Student: The target is an N-acetyltransferase domain-containing protein.

Target sequence: MYKVEALNNEGFPEEERIPLSEFLRYEEQEDANFFAFYHEKEFVGFAFAISNAQAFYVSFFAIMPHLRSHGYGGEIIEKLVNFYQRTMLLEIERLDEPCDNLEQRQARWEFYKSKGFRSSNAFLEYEDLSFEILYRGDSFDEEAYRDIFRRIQEENYFDFEIKHRRFSDY

Starting binder: MSVIEEFLSLRFKFPEGGGPFGHSDKAKRHLAKFFKEQIEELKEEEGEDSKNVKALKEMVKLLEESI

Tutor: All structures here are modelled, and the binding effects are computed from them rather than measured.

Student: What does L10→Y do to the binder?

Tutor: L10 pairs its backbone with target F34 and packs against it. Predicted binding is reduced. No reliable pose emerges, so poor room for the ring is only a guess.

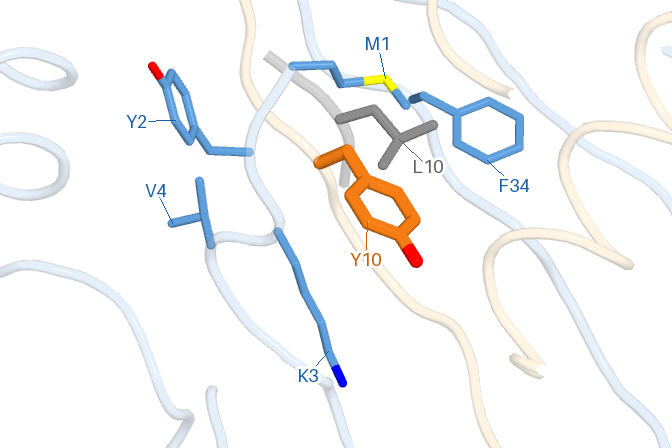
L10→Y, old side chain gray and new orange, with target residues including V4 and F34 in blue. In every panel, a dashed line is a polar contact in that particular model; some don't hold up in repeat predictions, and the text doesn't count them.

Student: And E58→D?

Tutor: E58, in the second helix, rests on target F43. Predicted binding is improved, making this the parent for further substitutions. D58 keeps that contact and hydrogen-bonds to target Y38; the shorter side chain probably positions its carboxylate better.

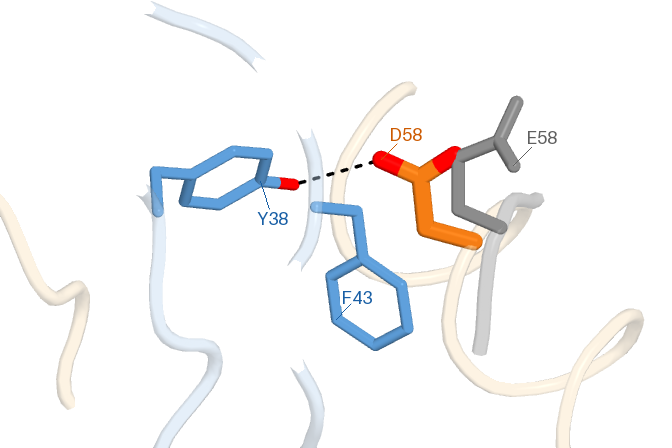
E58→D beside target Y38 and F43, with the old binder overlaid on the new pose.

Student: What about K13→E/E16→N/L63→V?

Tutor: Loop residue K13 grazes target K3, E16 lies near like-charged target E5, and helical L63 contacts target F46 and F60. The variant is inferior by the score. E13 and N16 make little contact; V63 keeps both partners but may fill the space less well.

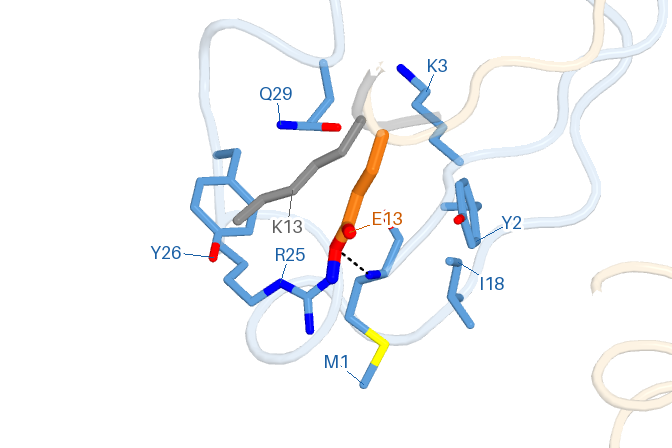
K13→E with target residues including M1, Y2 and K3.

Student: F21→M/L63→W/E65→M?

Tutor: Loop residue F21 touches target Y126 and F158, L63 the same two rings, and E65 skims target M64 and P65. Predicted binding is reduced. The pose shifts, with M21 moving to target F48 and S59. W63 keeps its partners, though its bulk may contribute to the shift.

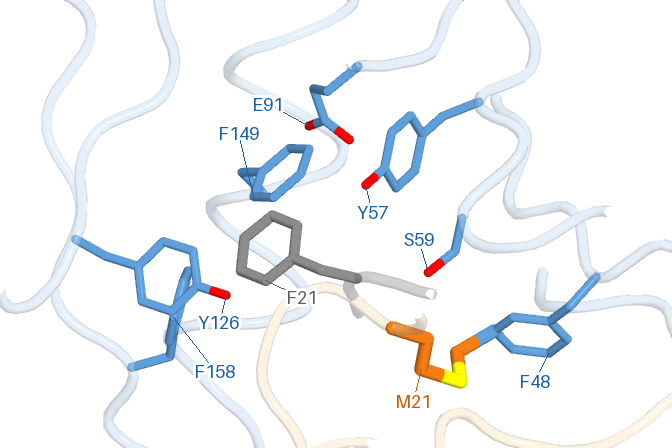
F21→M amid target F48, S59, Y126 and F158.

Student: How does F7→I/L8→V/F12→L/H23→Q fare?

Tutor: Along the strand, F7 contacts target F35 and F37, L8 pairs with target A36, and F12 touches target Y2 and F34. Loop residue H23 meets target F131. Predicted binding is improved, and all four carry forward. I7 adds target F12 and K79, V8 adds target Y38, and L12 pairs with target A32, while Q23 lacks a steady partner. Strand-favoring isoleucine and valine and the longer pairing plausibly help.

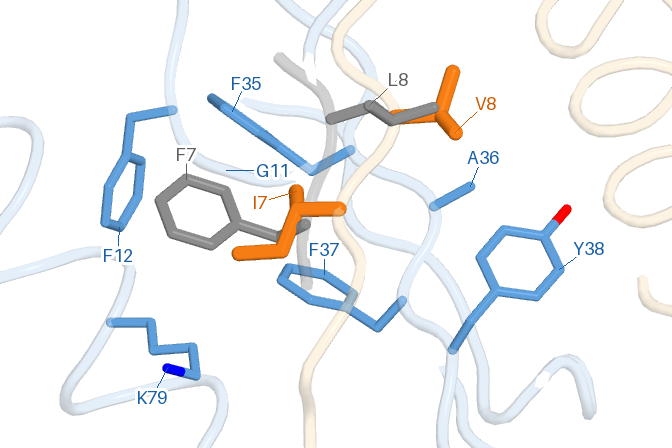
F7→I/L8→V against target F35, A36, F37, Y38 and K79.

Student: And V3→E/S9→N?

Tutor: V3 touches target Y72 and makes backbone hydrogen bonds to target H39 and E75; S9 pairs with target L7 and touches target F35. This variant is superior by the score and becomes the parent. E3 keeps those bonds, while N9 trades its pairing for a hydrogen bond to target N33, possibly steadying the strand.

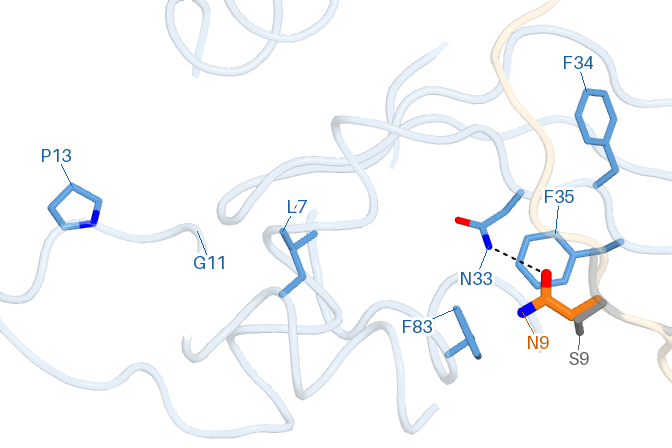
S9→N near target L7, N33 and F35.

Student: I4→F/E5→K/N9→D/L10→F?

Tutor: I4 nestles among target F37, Y72, E75 and I76. E5 hydrogen-bonds to target Y38, H39 and E40, N9 to target N33, and L10 to target F34. Predicted binding is greatly reduced, despite a salt bridge from D9 to target R17. K5 loses the bonds to H39 and E40, and the new rings may crowd the strand.

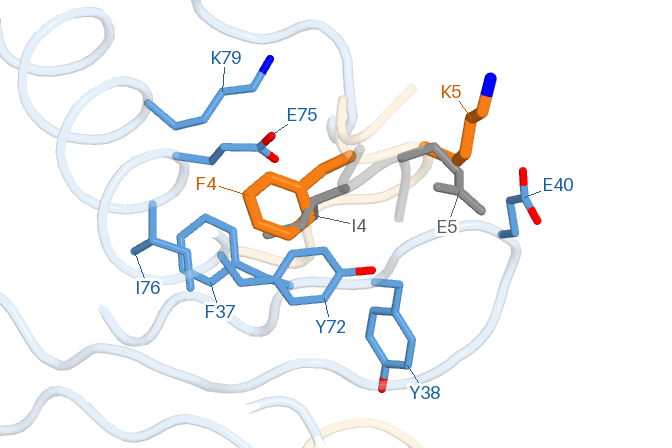
I4→F/E5→K with target F37, Y38, E40 and Y72.

Student: What about E5→K/P20→K/L31→K/D58→N?

Tutor: E5 and D58 have the bonds described; P20 contacts target Y57, F149 and F158, and L31, in the first helix, target F46 and F60. The result is far inferior by the score. K5 keeps only backbone pairing, K20 loses steady contact, and N58 drops the bond to target Y38. K31 puts a charge against target F60, which is probably costly.

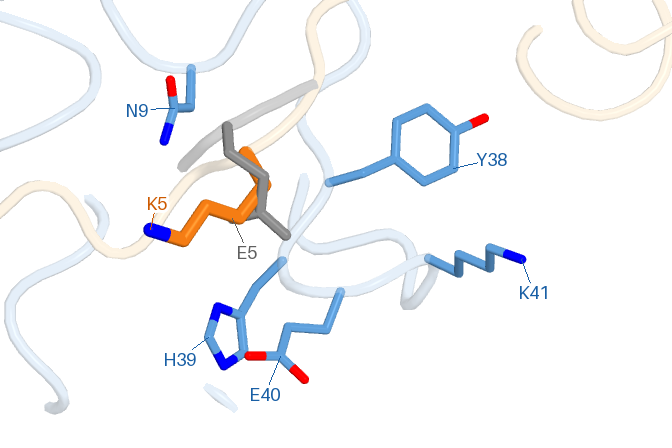
E5→K beside target Y38, H39 and E40.

Student: G18→A?

Tutor: The loop backbone at G18 hydrogen-bonds to target N156. Predicted binding is essentially unchanged, so the parent stays. A18 keeps the bond and reaches target F48, apparently to little effect.

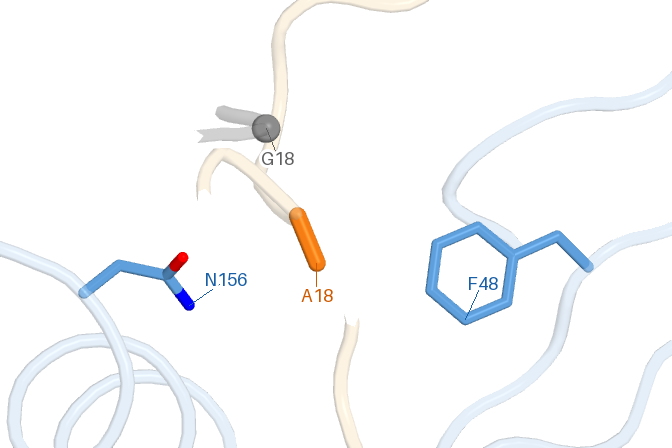
G18→A near target F48 and N156.

Student: How about K13→I/F14→L/K28→L?

Tutor: K13 grazes target D31, F14 contacts target F48, I50, I152, E155 and N156, and K28 lies on target F60. Predicted binding is reduced. I13 makes little contact and L28 keeps its partner. L14 touches target I50, R151 and E155, but these contacts don't single out a cause.

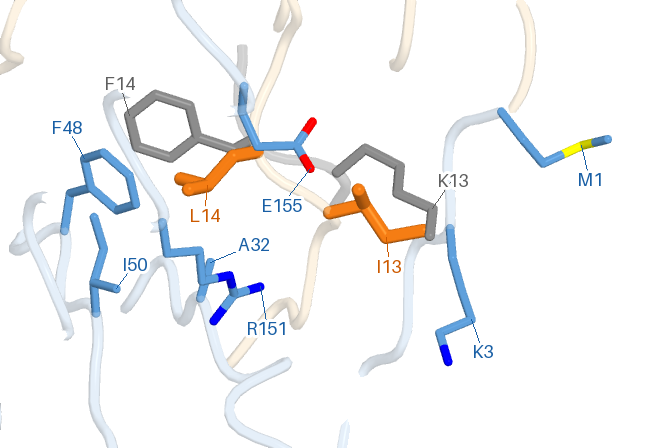
K13→I/F14→L with target K3, I50, R151 and E155.

Student: E6→R/L12→H/P15→Y/G19→D?

Tutor: E6 and L12 pair with target Y38 and A32, P15 rests on target F34 and F48, and G19 skims target S59. Predicted binding is sharply reduced. The pose shifts, taking R6 to target N33, F35 and F83. Losing both pairings and the proline's packing likely outweighs D19's new bond to target Y126.

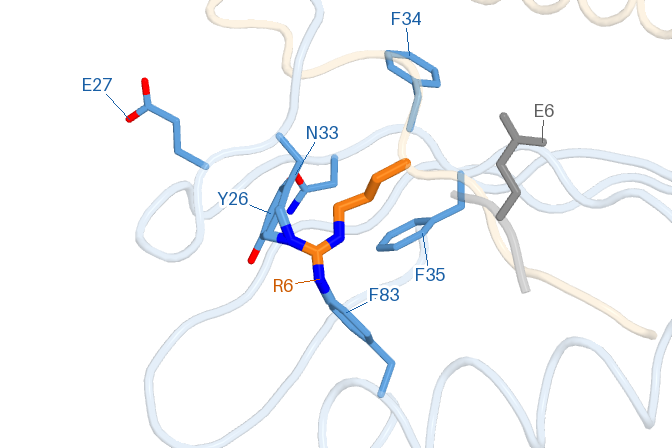
E6→R near target N33, F35 and F83, with the old binder overlaid on the new pose.

Student: And E44→K?

Tutor: E44, in the first helix, has no lasting target contact. The variant is about level by the score and isn't kept. K44 has none either, which probably explains the tolerated charge reversal.

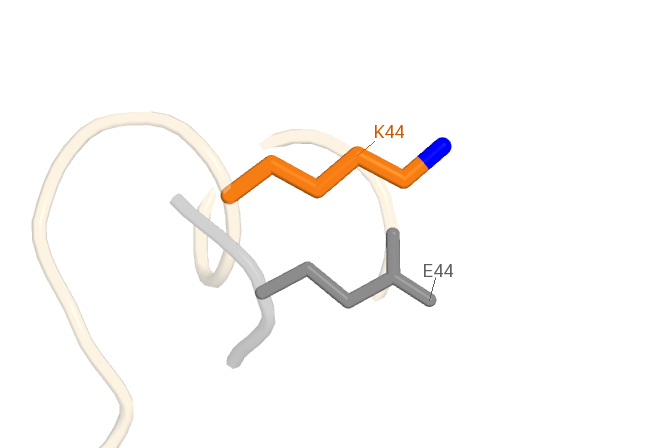
E44→K, with no target residue close enough to draw.

Student: E5→D/K13→P/F14→I?

Tutor: E5 still bonds to target Y38, H39 and E40, K13 grazes target D31, and F14 covers the patch around target I50. Predicted binding is improved, giving a new parent. D5 keeps the Y38 and E40 bonds, P13 makes little contact, and I14 touches just target I50 and E155. The contacts don't explain the gain; proline might stiffen the loop.

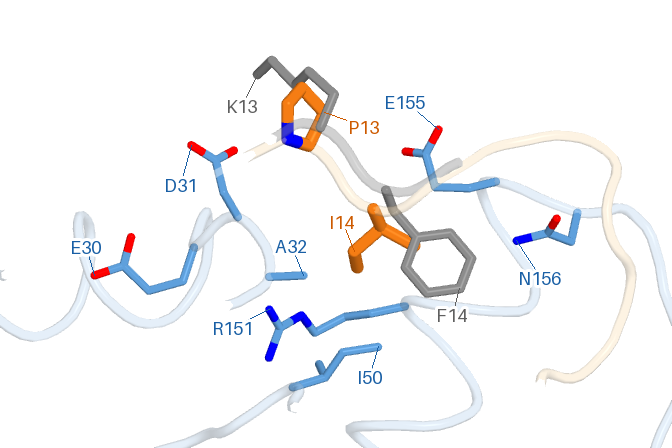
K13→P/F14→I with target D31, A32, I50 and E155.

Student: What about E3→A/D5→E/P20→S/F35→K?

Tutor: E3 now only brushes the target, and D5 bonds as described. P20 contacts target Y126 and F158, and the binder's helical F35 meets target F34 and F46. Predicted binding is greatly reduced. A3 and E5 gain hydrogen bonds, but the pose shifts, S20 moves to target F60, and K35 merely grazes target F48. Lost hydrophobic packing is the likely cost.

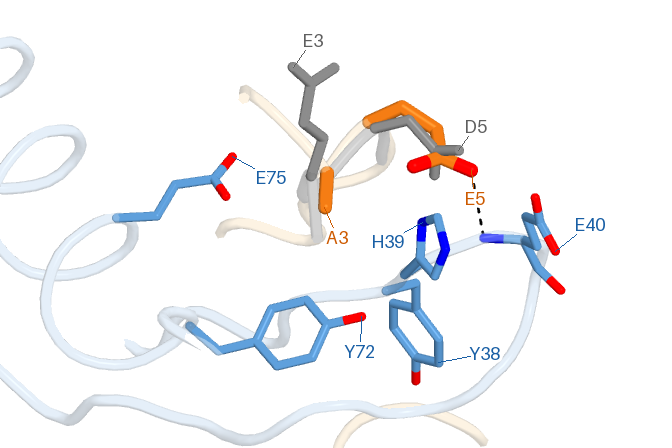
E3→A/D5→E beside target Y38, H39, E40 and E75.

Student: H30→R/L62→F?

Tutor: H30 has no steady partner, while L62 sits among target F43, F46, F60, A62, I63 and M64. Predicted binding is about unchanged, and the parent stays. R30 remains free and F62 meets the same residues, suggesting room for either hydrophobic side chain.

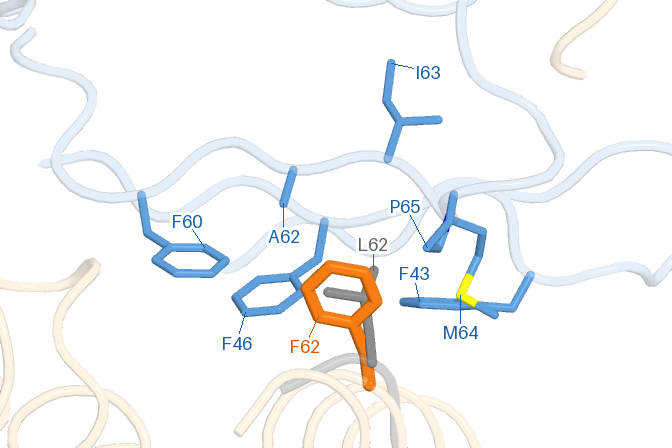
L62→F among target F43, F46, F60 and M64.

Student: And L10→Y/R11→F/L12→R/G17→N?

Tutor: L10 and L12 pair with target F34 and A32, R11 skims target D31 to N33, and G17's backbone bonds to target N156. This variant is inferior by the score. Those bonds survive, F11 packs against target N33, and N17 adds a backbone bond to target E155. The contacts leave the loss unexplained, though Y10 is also unfavorable alone.

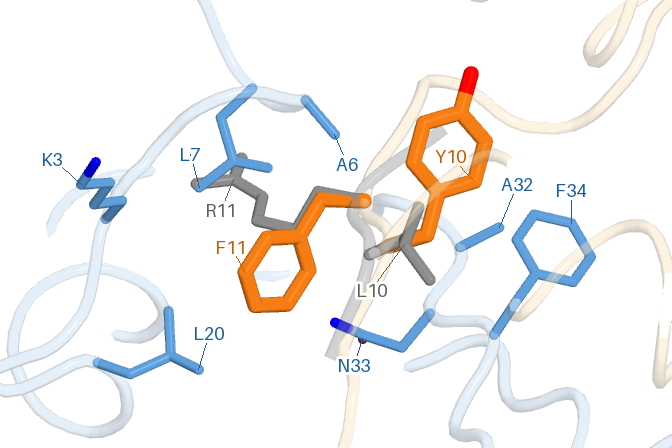
L10→Y/R11→F near target A32, N33 and F34.

Student: F21→H?

Tutor: In this parent, F21 touches target I152. Predicted binding is practically unchanged, so F21 stays. H21 meets target F131 instead, perhaps an even exchange.

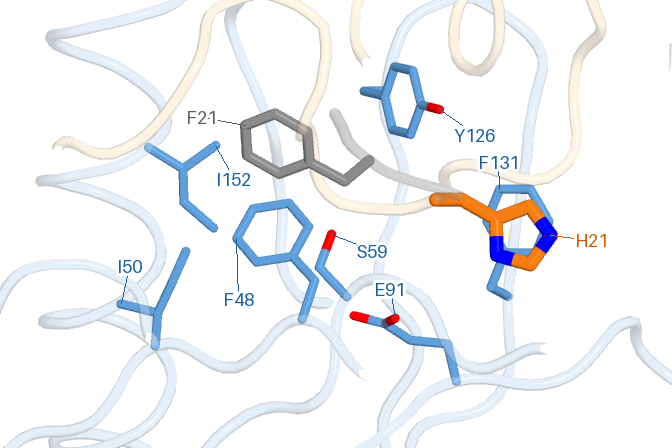
F21→H with target Y126, F131 and I152.

Student: L10→M/P13→A/K54→L/E65→V?

Tutor: L10 pairs with target F34; the others only brush the target. The variant roughly ties by the score and isn't adopted. M10 preserves the pairing, perhaps because it is flexible, and V65 reaches target P65.

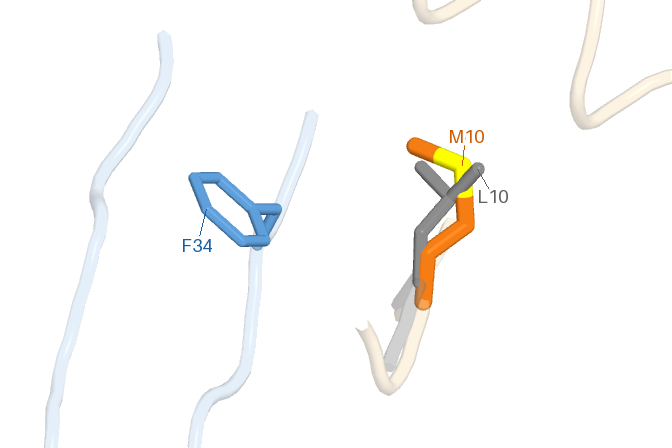
L10→M beside target F34.

Student: What about I4→R/E6→T/A55→K/D58→L?

Tutor: I4 fills the pocket by target F37 and I76, E6 and D58 hydrogen-bond to target Y38, and A55 skims target A36 and Y38. Predicted binding is greatly reduced. There is no dependable pose to inspect, but long charged side chains at 4 and 55 plausibly disrupt packing.

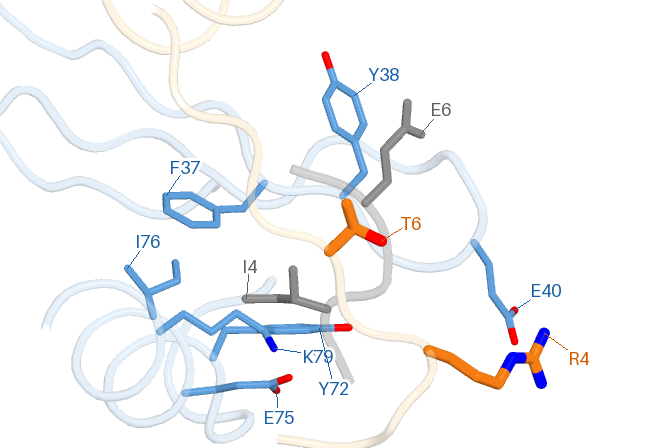
I4→R/E6→T near target F37, Y38, Y72 and I76, with the variant overlaid on the parent's pose.

Student: Which design is best overall?

Tutor: The parent carrying V3→E/E5→D/F7→I/L8→V/S9→N/F12→L/K13→P/F14→I/H23→Q/E58→D. Its interface is confidently modelled, and predicted binding is greatly improved over the start.

Its sequence: MSEIDEIVNLRLPIPEGGGPFGQSDKAKRHLAKFFKEQIEELKEEEGEDSKNVKALKDMVKLLEESI

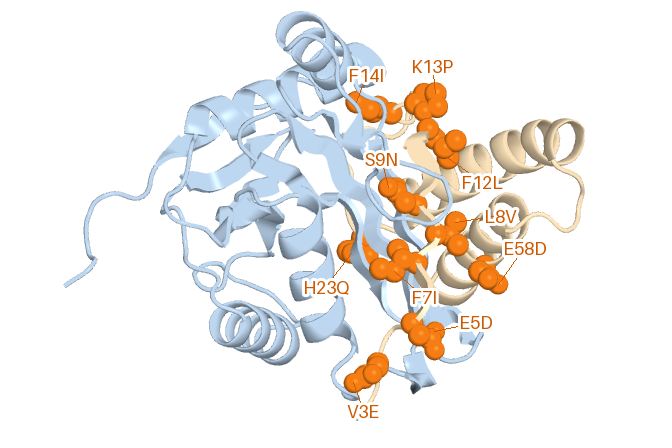
The final complex, target pale blue and binder pale orange, with substituted side chains as orange spheres.

Student: What does this target want from a binder?

Tutor: The predictions favor a binder strand, positions 5 to 12, paired along target A32 to Y38. They favor aliphatic side chains at binder positions 4, 7, 8, 10 and 12, an acid at 5, and asparagine at 9. In the loop, I14, P15 and P20 supply packing while the backbone bonds to target N156. On the helices, hydrophobic residues at 31, 35, 59, 62 and 63 cover the aromatic face around target F34, F46 and F60, and D58 bonds to target Y38.

They disfavor aromatic rings at binder position 10, lysine at 5, positive charges at 4, 31 or 35, and disrupted strand pairing. Most of this is inferred from grouped substitutions; among the gains and losses, only E58→D and L10→Y are isolated.